Mutations in a minibinder against a Coccomyxa ubiquitin-like domain-containing protein

Target, a ubiquitin-like domain-containing protein from Coccomyxa: MQASEDAGNKWVYVKVKRKKSTFFLHIDLTETILEVKAKLQDLIQKDPKEMKLFREGAELQDSLTLADSKVENGDTLALTFALLDEPNSFEEIDITPHDGVGEE

Starting binder, 90 residues: SLKRYVKIFLRLLDFDVKRILRIFKEKGSLIAIAENSKGRIITFRMTPSKDGKILRVHARYSNGDEYDVIVLAEDPPFKSVNKVIQEALQ

In silico complex, binder last:
């Protein structure tokens, strides 16, 4: 067993996916969902209020940690953005696999 | 070898890569031409940021589909990948 867990911190790899984009992050499980959104804000220049993250179809809450949210190493989280033309509305989850199934 | 290293890295990023056909550099980027298990050709462009904190991977499939991966490269193992990419670029 690697000693990476001896300090009470758990570092995991998380894939955040939306459509054809993936953000590959190495994150401490004690970070909150809001802190993850802040990292994404720096990468994509979008306000965290305009983001939702999902694990297994369930929306993750900003104030909870990744550990509270039961995120594990290697998990994929879905990312959706707020719709510009509808108050409080967000995209549906949409992740496009990398296998090249785009048949057009 | 560089081909094997890049193949393993791209598979870590969830790409189906059967083999790397060719690798070459193009100003600031390492280009890999690959074939997936379905025979489709994918062109990968791997571009480290100037500060070395981010590695951008762009994939263009022969059918025109495009995918982007942004890797935060400050943390292991991605520090090692970014170092390998940068060394290949000079």
């Amino acid at each position: 067993m690697q000693a990476s867990e001896d300090a009470g911190n758990k570092w995991v790899y998380v894939k955040v996916k939306r459509k054809k984009s993936t953000f590959f992050l190495h994150i401490d499980l004690t970070e909150t969902i809001l802190e993850v959104k802040a990292k994404l804000q720096d990468l994509i220049q979008k306000d965290p209020k305009e983001m939702k993250l999902f694990r297994e179809g369930a929306e993750l809450q900003d104030s909870l940690t990744l550990a509270d949210s039961k995120v594990e190493n290697g998990d994929t989280l879905a990312l959706t953005f707020a719709l510009l033309d509808e108050p409080n509305s967000f995209e549906e989850i949409d992740i496009t696999p990398h296998d090249g199934v785009g048949e057009e | 070898s560089l081909k094997r290293y890049v193949k393993i890295f791209l598979r870590l990023l969830d790409f189906d890569v059967k083999r790397i056909l060719r690798i070459f550099k193009e100003k600031g980027s390492l280009i890999a031409i690959a074939e997936n298990s379905k025979g489709r050709i994918i062109t990968f462009r791997m571009t480290p940021s100037k500060d070395g904190k981010i590695l951008r991977v762009h994939a263009r499939y022969s059918n025109g589909d495009e995918y982007d991966v942004i890797v935060l490269a400050e943390d292991p193992p991605f520090k090692s990948v970014n170092k390998v990419i940068q060394e290949a670029l000079q």

The binder's fifth strand pairs with the target's backbone from K20 to F24. Around this pairing, binder side chains meet the target's aromatic Y13 and F24, basic K15, K17 and K20, helical L43, and tail from T96 to G102. All structures and binding effects here are computed, and none is measured. Each design is made from and compared with the parent, the best binder up to that point.

The first design is V69E+P76I. V69 rests against target T22, while the loop residue P76 grazes target Y13 and H26. This binder is a weaker predicted hit than the parent. E69 hydrogen-bonds to target T22 and H98, and I76 finds no lasting partner. The new bonds may not repay the cost of stripping water from a carboxylate, though either mutation could be responsible.

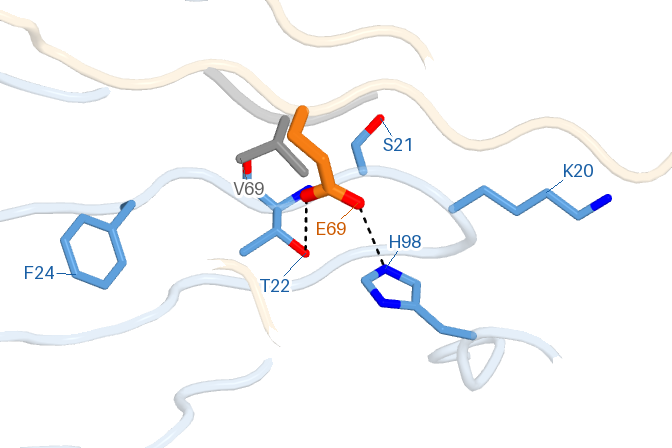
V69E beside target T22, F24 and H98, with the old side chain gray, the new one orange and target residues blue. Each close-up shows one of several predicted models, with close polar atoms joined by dashes; some don't hold up in repeat predictions, and the text doesn't count them.

F15W alters a loop residue that lies against target H98. When it is modeled, the complex is about as stable as before. W15 keeps that contact and adds a hydrogen bond to H98, but binder L12 and D14 lose some of their contacts, so gains and losses may cancel.

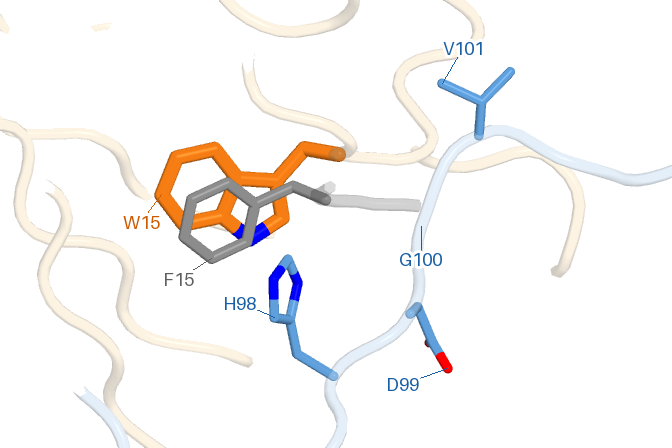
F15W with target H98 through V101.

Next is L12F+N63F. L12, in the first helix, touches target F24, and the loop residue N63 hydrogen-bonds to the backbone of target G102. Predicted binding is essentially unaffected. F12 still meets F24, while F63 has no stable contact, suggesting that the bond to G102 is dispensable.

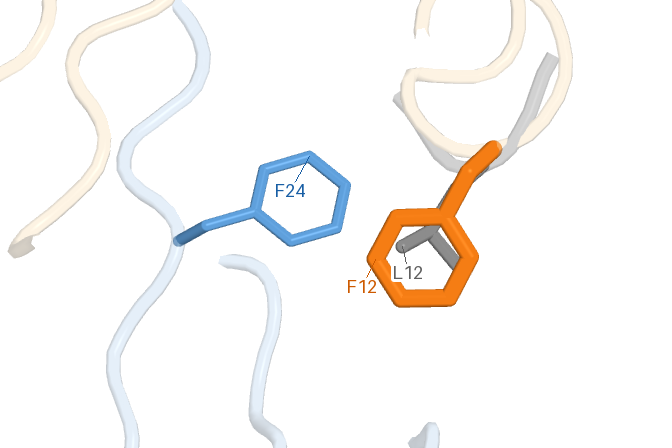
L12F with target F24.

F15E+I70P changes the contact with target H98 and the middle of the paired strand, where I70 bonds to the backbone of target T22 and F24 and touches target F23 and L43. The binder is predicted to underperform the parent by a wide margin. P70 retains only F23, E15 leaves H98, and binder D14 loses its salt bridges. Proline has no backbone NH to donate, a likely cause of the broken pairing, although F15E may share the blame.

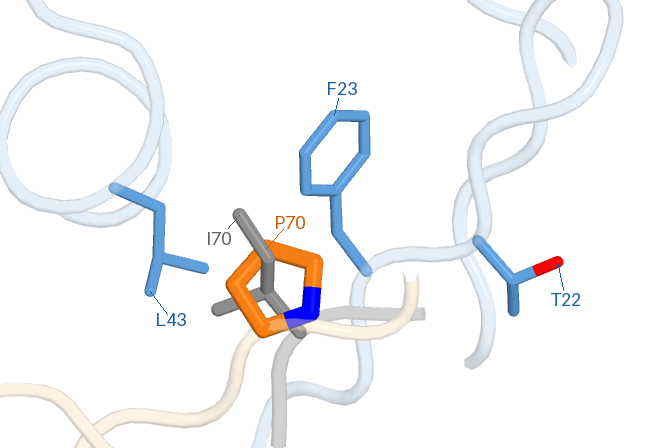
I70P with target T22, F23 and L43.

E66K reverses the charge of a strand residue that only brushes target K20. The result is a weaker predicted hit. K66 remains just as peripheral, and binder L12 slips off target F24. Direct contacts explain little, but a positive charge may be unwelcome near this basic patch.

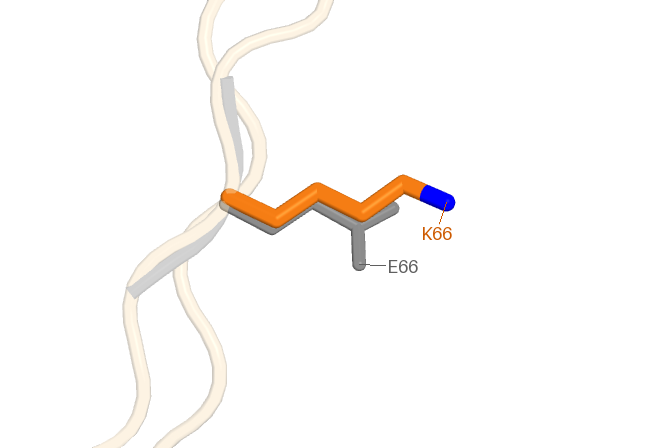
E66K, with no target residue close enough to draw.

In K7L+Y67F, K7 is a helix residue with no regular target contact. Y67 sits among target K20, T96, P97 and H98 and hydrogen-bonds to the P97 backbone. The modeled complex is stabilized, and this design becomes the parent. F67 keeps the same neighbors without the hydrogen bond, and L7 stays clear of the target. Binder V69 gains target F24, while L12 and D14 lose contacts. A nonpolar ring may suit this niche better, but this design alone cannot separate the mutations.

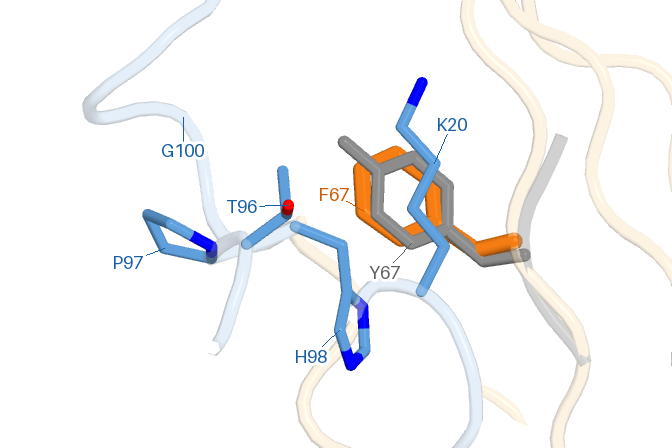
Y67F among target K20, T96, P97 and H98.

D65G removes a strand side chain that forms a salt bridge with target K20. Predicted binding is diminished. G65 only skims target V101, and a new contact between binder F67 and V101 does not make up the difference. Both the lost charge pair and glycine's flexibility are plausible costs.

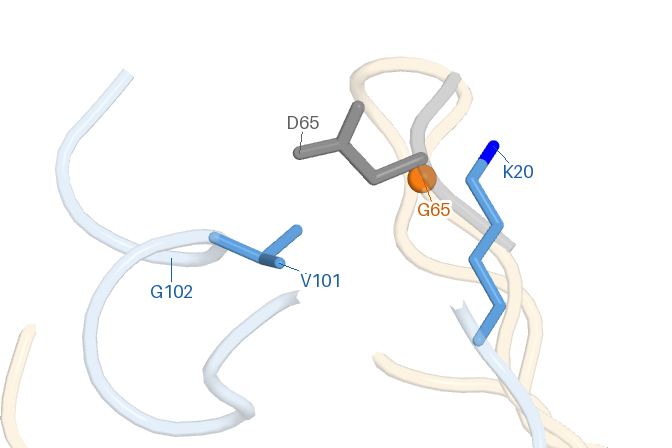
D65G with target K20, V101 and G102.

R56D reverses a charge on the fourth strand, where R56 makes glancing contact with target L43. The binder is predicted to roughly match the parent. D56 does not engage the target, so this position probably contributes little.

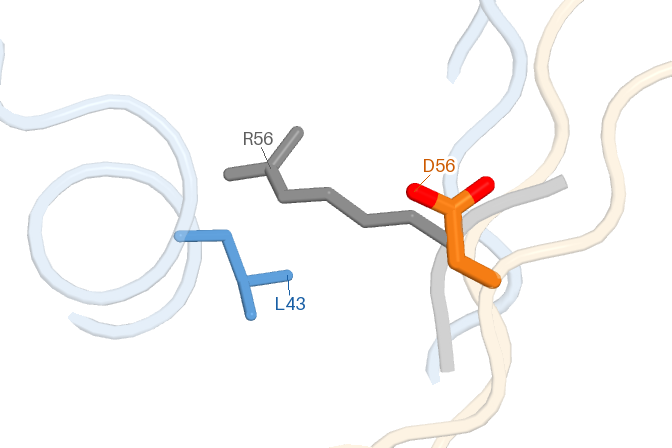
R56D near target L43.

D14E+A73V changes two loop residues. In this parent D14 forms a salt bridge with target K15, and A73 has no persistent contact. The binder is a stronger predicted hit and becomes the new parent. E14 pairs with both target K15 and K17, and its backbone bonds to target H98. V73 makes no contact itself, but neighboring L72 gains backbone bonds to target Y13 and F24 and touches target L25. Glutamate's longer reach and a better-seated strand end could each contribute.

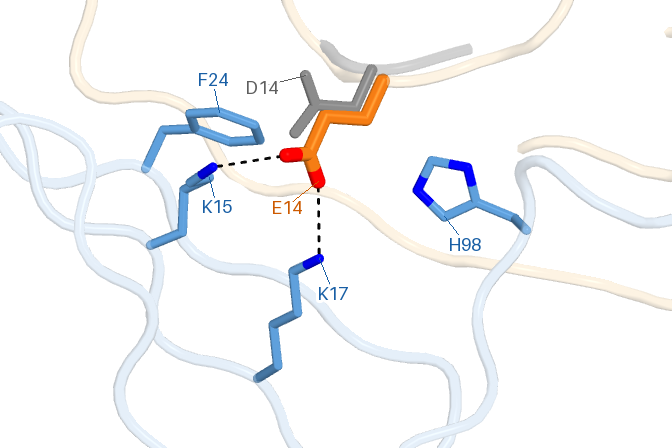
D14E with target K15, K17, F24 and H98.

L13F+E14Q changes the first-helix residue L13, which touches target F24, and the glutamate bridging target K15 and K17. The modeled complex is destabilized. F13 still meets F24, and Q14 hydrogen-bonds to K17, but the salt bridges are gone, as are backbone bonds to target Y13. Losing the charge is a likely cause, though the bulkier F13 may also matter.

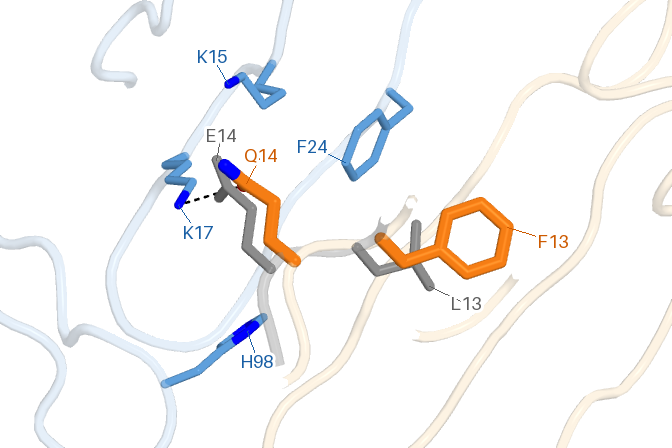
L13F+E14Q with target K15, K17, F24 and H98.

F67Y restores the hydroxyl to the ring that now lies among target K20, T96, P97, H98 and V101. Predicted binding falls. Y67 regains its bond to the P97 backbone but loses V101. Since L7 is still present, this isolates a preference for phenylalanine, perhaps because the hydroxyl is costly to bury or holds the ring in a poorer position.

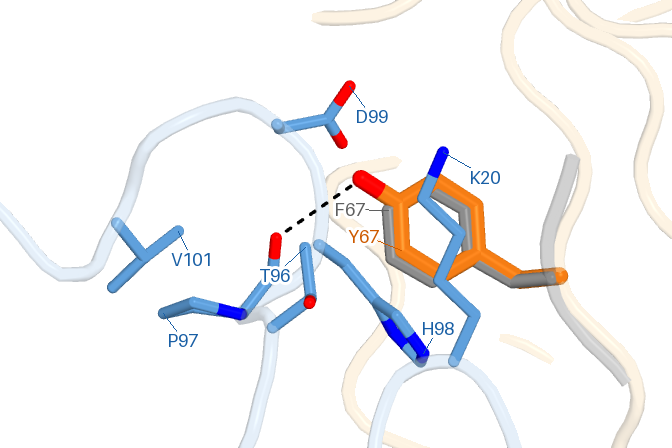
F67Y among target K20, T96, P97, H98 and V101.

I70T alters the strand residue that pairs with target T22 and F24 and touches target F23 and L43. The binder is expected to perform about as well as the parent. T70 preserves all these contacts. Threonine is beta-branched like isoleucine, and the strand's shape seems to matter more here than a fully hydrophobic side chain.

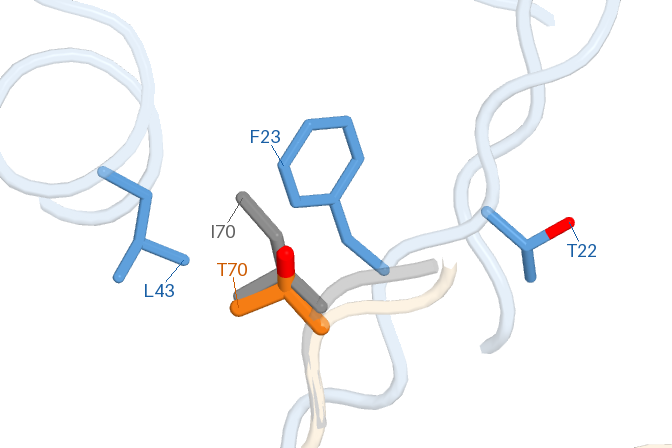
I70T with target T22, F23 and L43.

L13I reshapes a side chain resting on target F24. It gives a predicted hit comparable to the parent. I13 keeps the contact, which apparently does not depend on leucine's exact shape.

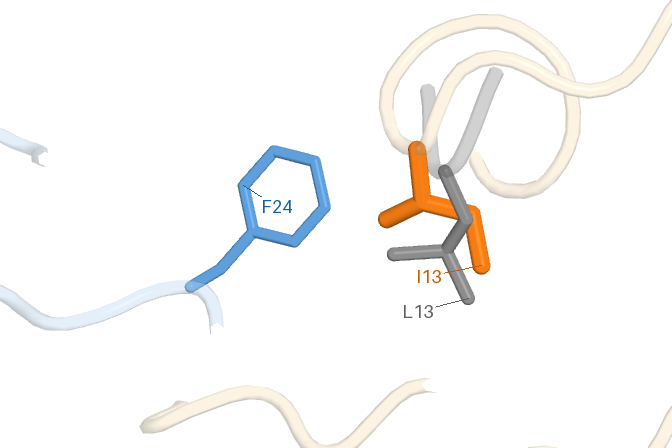
L13I with target F24.

L13V+D68A shortens that same side chain and changes D68, whose backbone pairs with target K20 and T22. The modeled complex is about equally stable. V13 still reaches target F24, and A68 keeps the pairing, as expected for bonds that need no side chain. Further along, binder E74 gains target H26 while P77 loses target Y13.

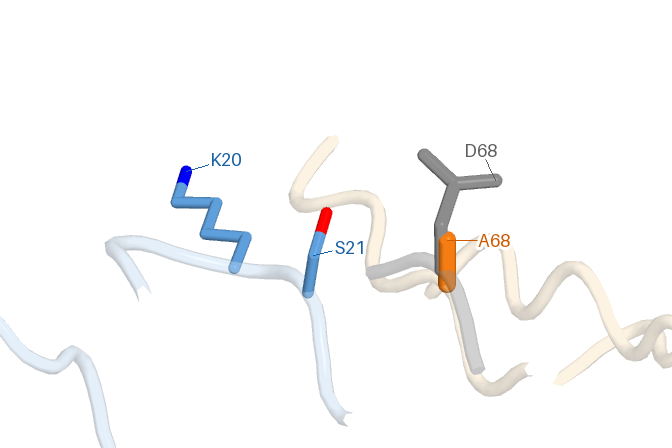
D68A with target K20 and S21.

R56V+D65Y replaces the arginine at the fringe of target L43 and the aspartate paired with target K20. Predicted binding drops sharply. V56 does not engage the target. Y65 touches target T96 and bonds to the P97 backbone, but the K20 salt bridge is gone, and binder E14 loses its links to target K17 and H98. Given that R56D is tolerated and D65G is not, D65Y is the likelier cause.

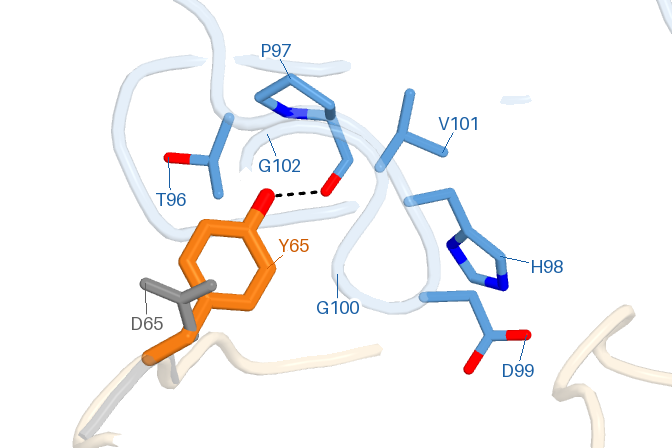
D65Y with target T96 through G102, the old binder laid onto the new pose.

E14F puts an aromatic ring in place of the acid that pairs with target K15 and K17. The binder is predicted to fall far short of the parent. F14 lies against target F24 and G74 instead, leaving both lysines. Binder D65 also loses target K20, and I70 loses target L43, suggesting that the charge pairs at position 14 help position the wider interface.

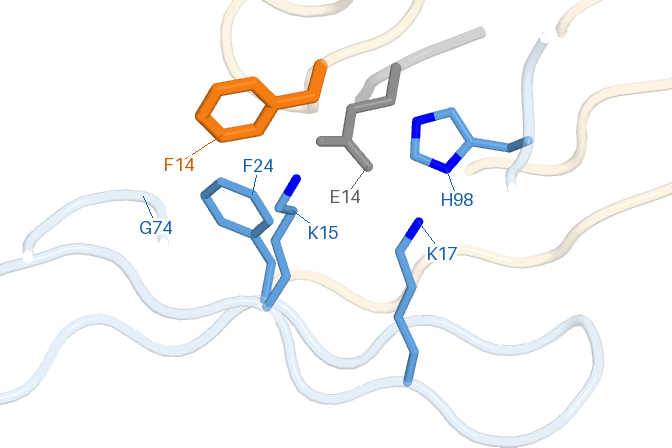
E14F with target K15, K17, F24, G74 and H98.

E66Q+V69N changes the glutamate on the margin of target K20 and the valine touching target T22 and F24. This is a weaker predicted hit. Q66 stays marginal, and N69 keeps F24 but loses T22. The result echoes E66K and the design with V69E, so the lost negative charge, the polar residue at 69, or both may be at fault.

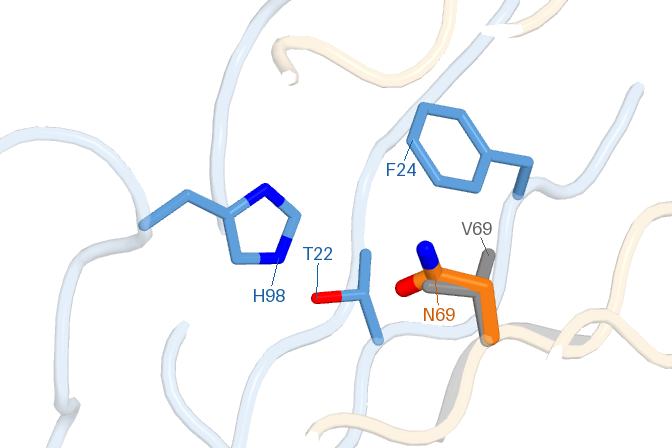
V69N with target T22, F24 and H98.

L72D changes the end of the paired strand, where L72 makes backbone bonds to target Y13 and F24 and touches target L25. The modeled complex is stabilized, and the mutation is kept. D72 retains the backbone bonds and lies against target H26 instead of L25, while the backbone of binder L13 gains a bond to target H98. Aspartate may suit the polar histidine, but no salt bridge appears and the contacts explain the gain only partly.

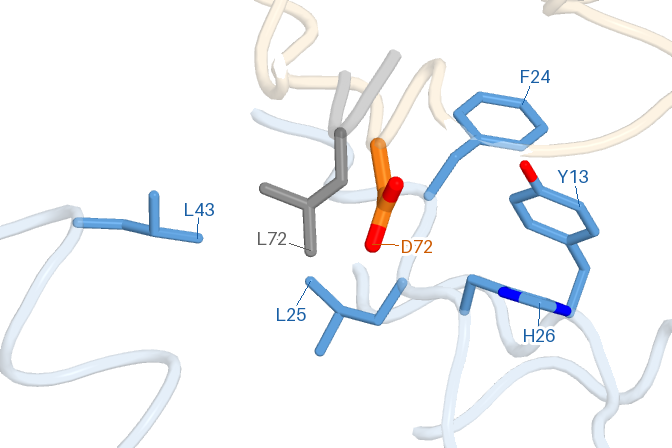
L72D with target Y13, F24, L25, H26 and L43.

That design, K7L+D14E+Y67F+L72D+A73V, is the best overall. Its predicted binding is far better than the starting binder's, and its interface is modeled with confidence.

Final binder: SLKRYVLIFLRLLEFDVKRILRIFKEKGSLIAIAENSKGRIITFRMTPSKDGKILRVHARYSNGDEFDVIVDVEDPPFKSVNKVIQEALQ

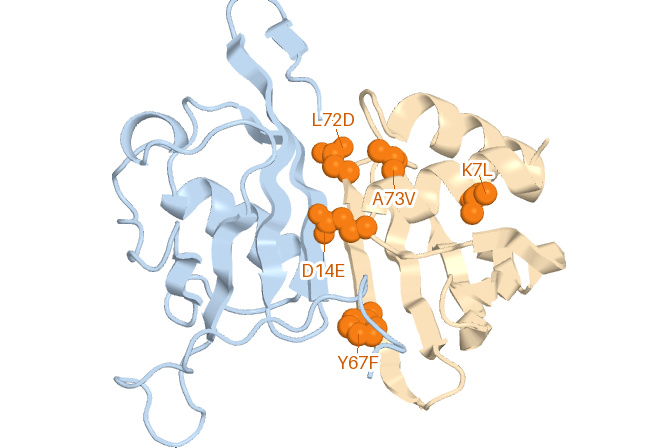
The final complex, with the target pale blue, the binder pale orange and side chains that differ from the start as orange spheres.

For this target, the predictions favor an unbroken strand through binder positions 68 to 72, paired with target K20, T22 and F24. Alanine is tolerated at 68 and threonine at 70, but proline at 70 is best avoided. They also favor acids facing the target's lysines: E14 toward K15 and K17, D65 toward K20, and probably E66 nearby. Aromatic replacements at 14 or 65, glycine at 65 and lysine at 66 all belong to designs with weaker predicted binding.

Target F24 appears to suit a nonpolar surround, with leucine, isoleucine or valine at binder position 13 and valine rather than a polar residue at 69. Against the target's tail, the models favor phenylalanine over tyrosine at 67 and accept either phenylalanine or tryptophan at 15. At 72, beside target H26, they prefer aspartate to leucine. L7 and V73 are carried forward without evidence of their own contribution. An extra hydrogen bond is not enough reason for a mutation here, especially if it costs a salt bridge or a nonpolar contact.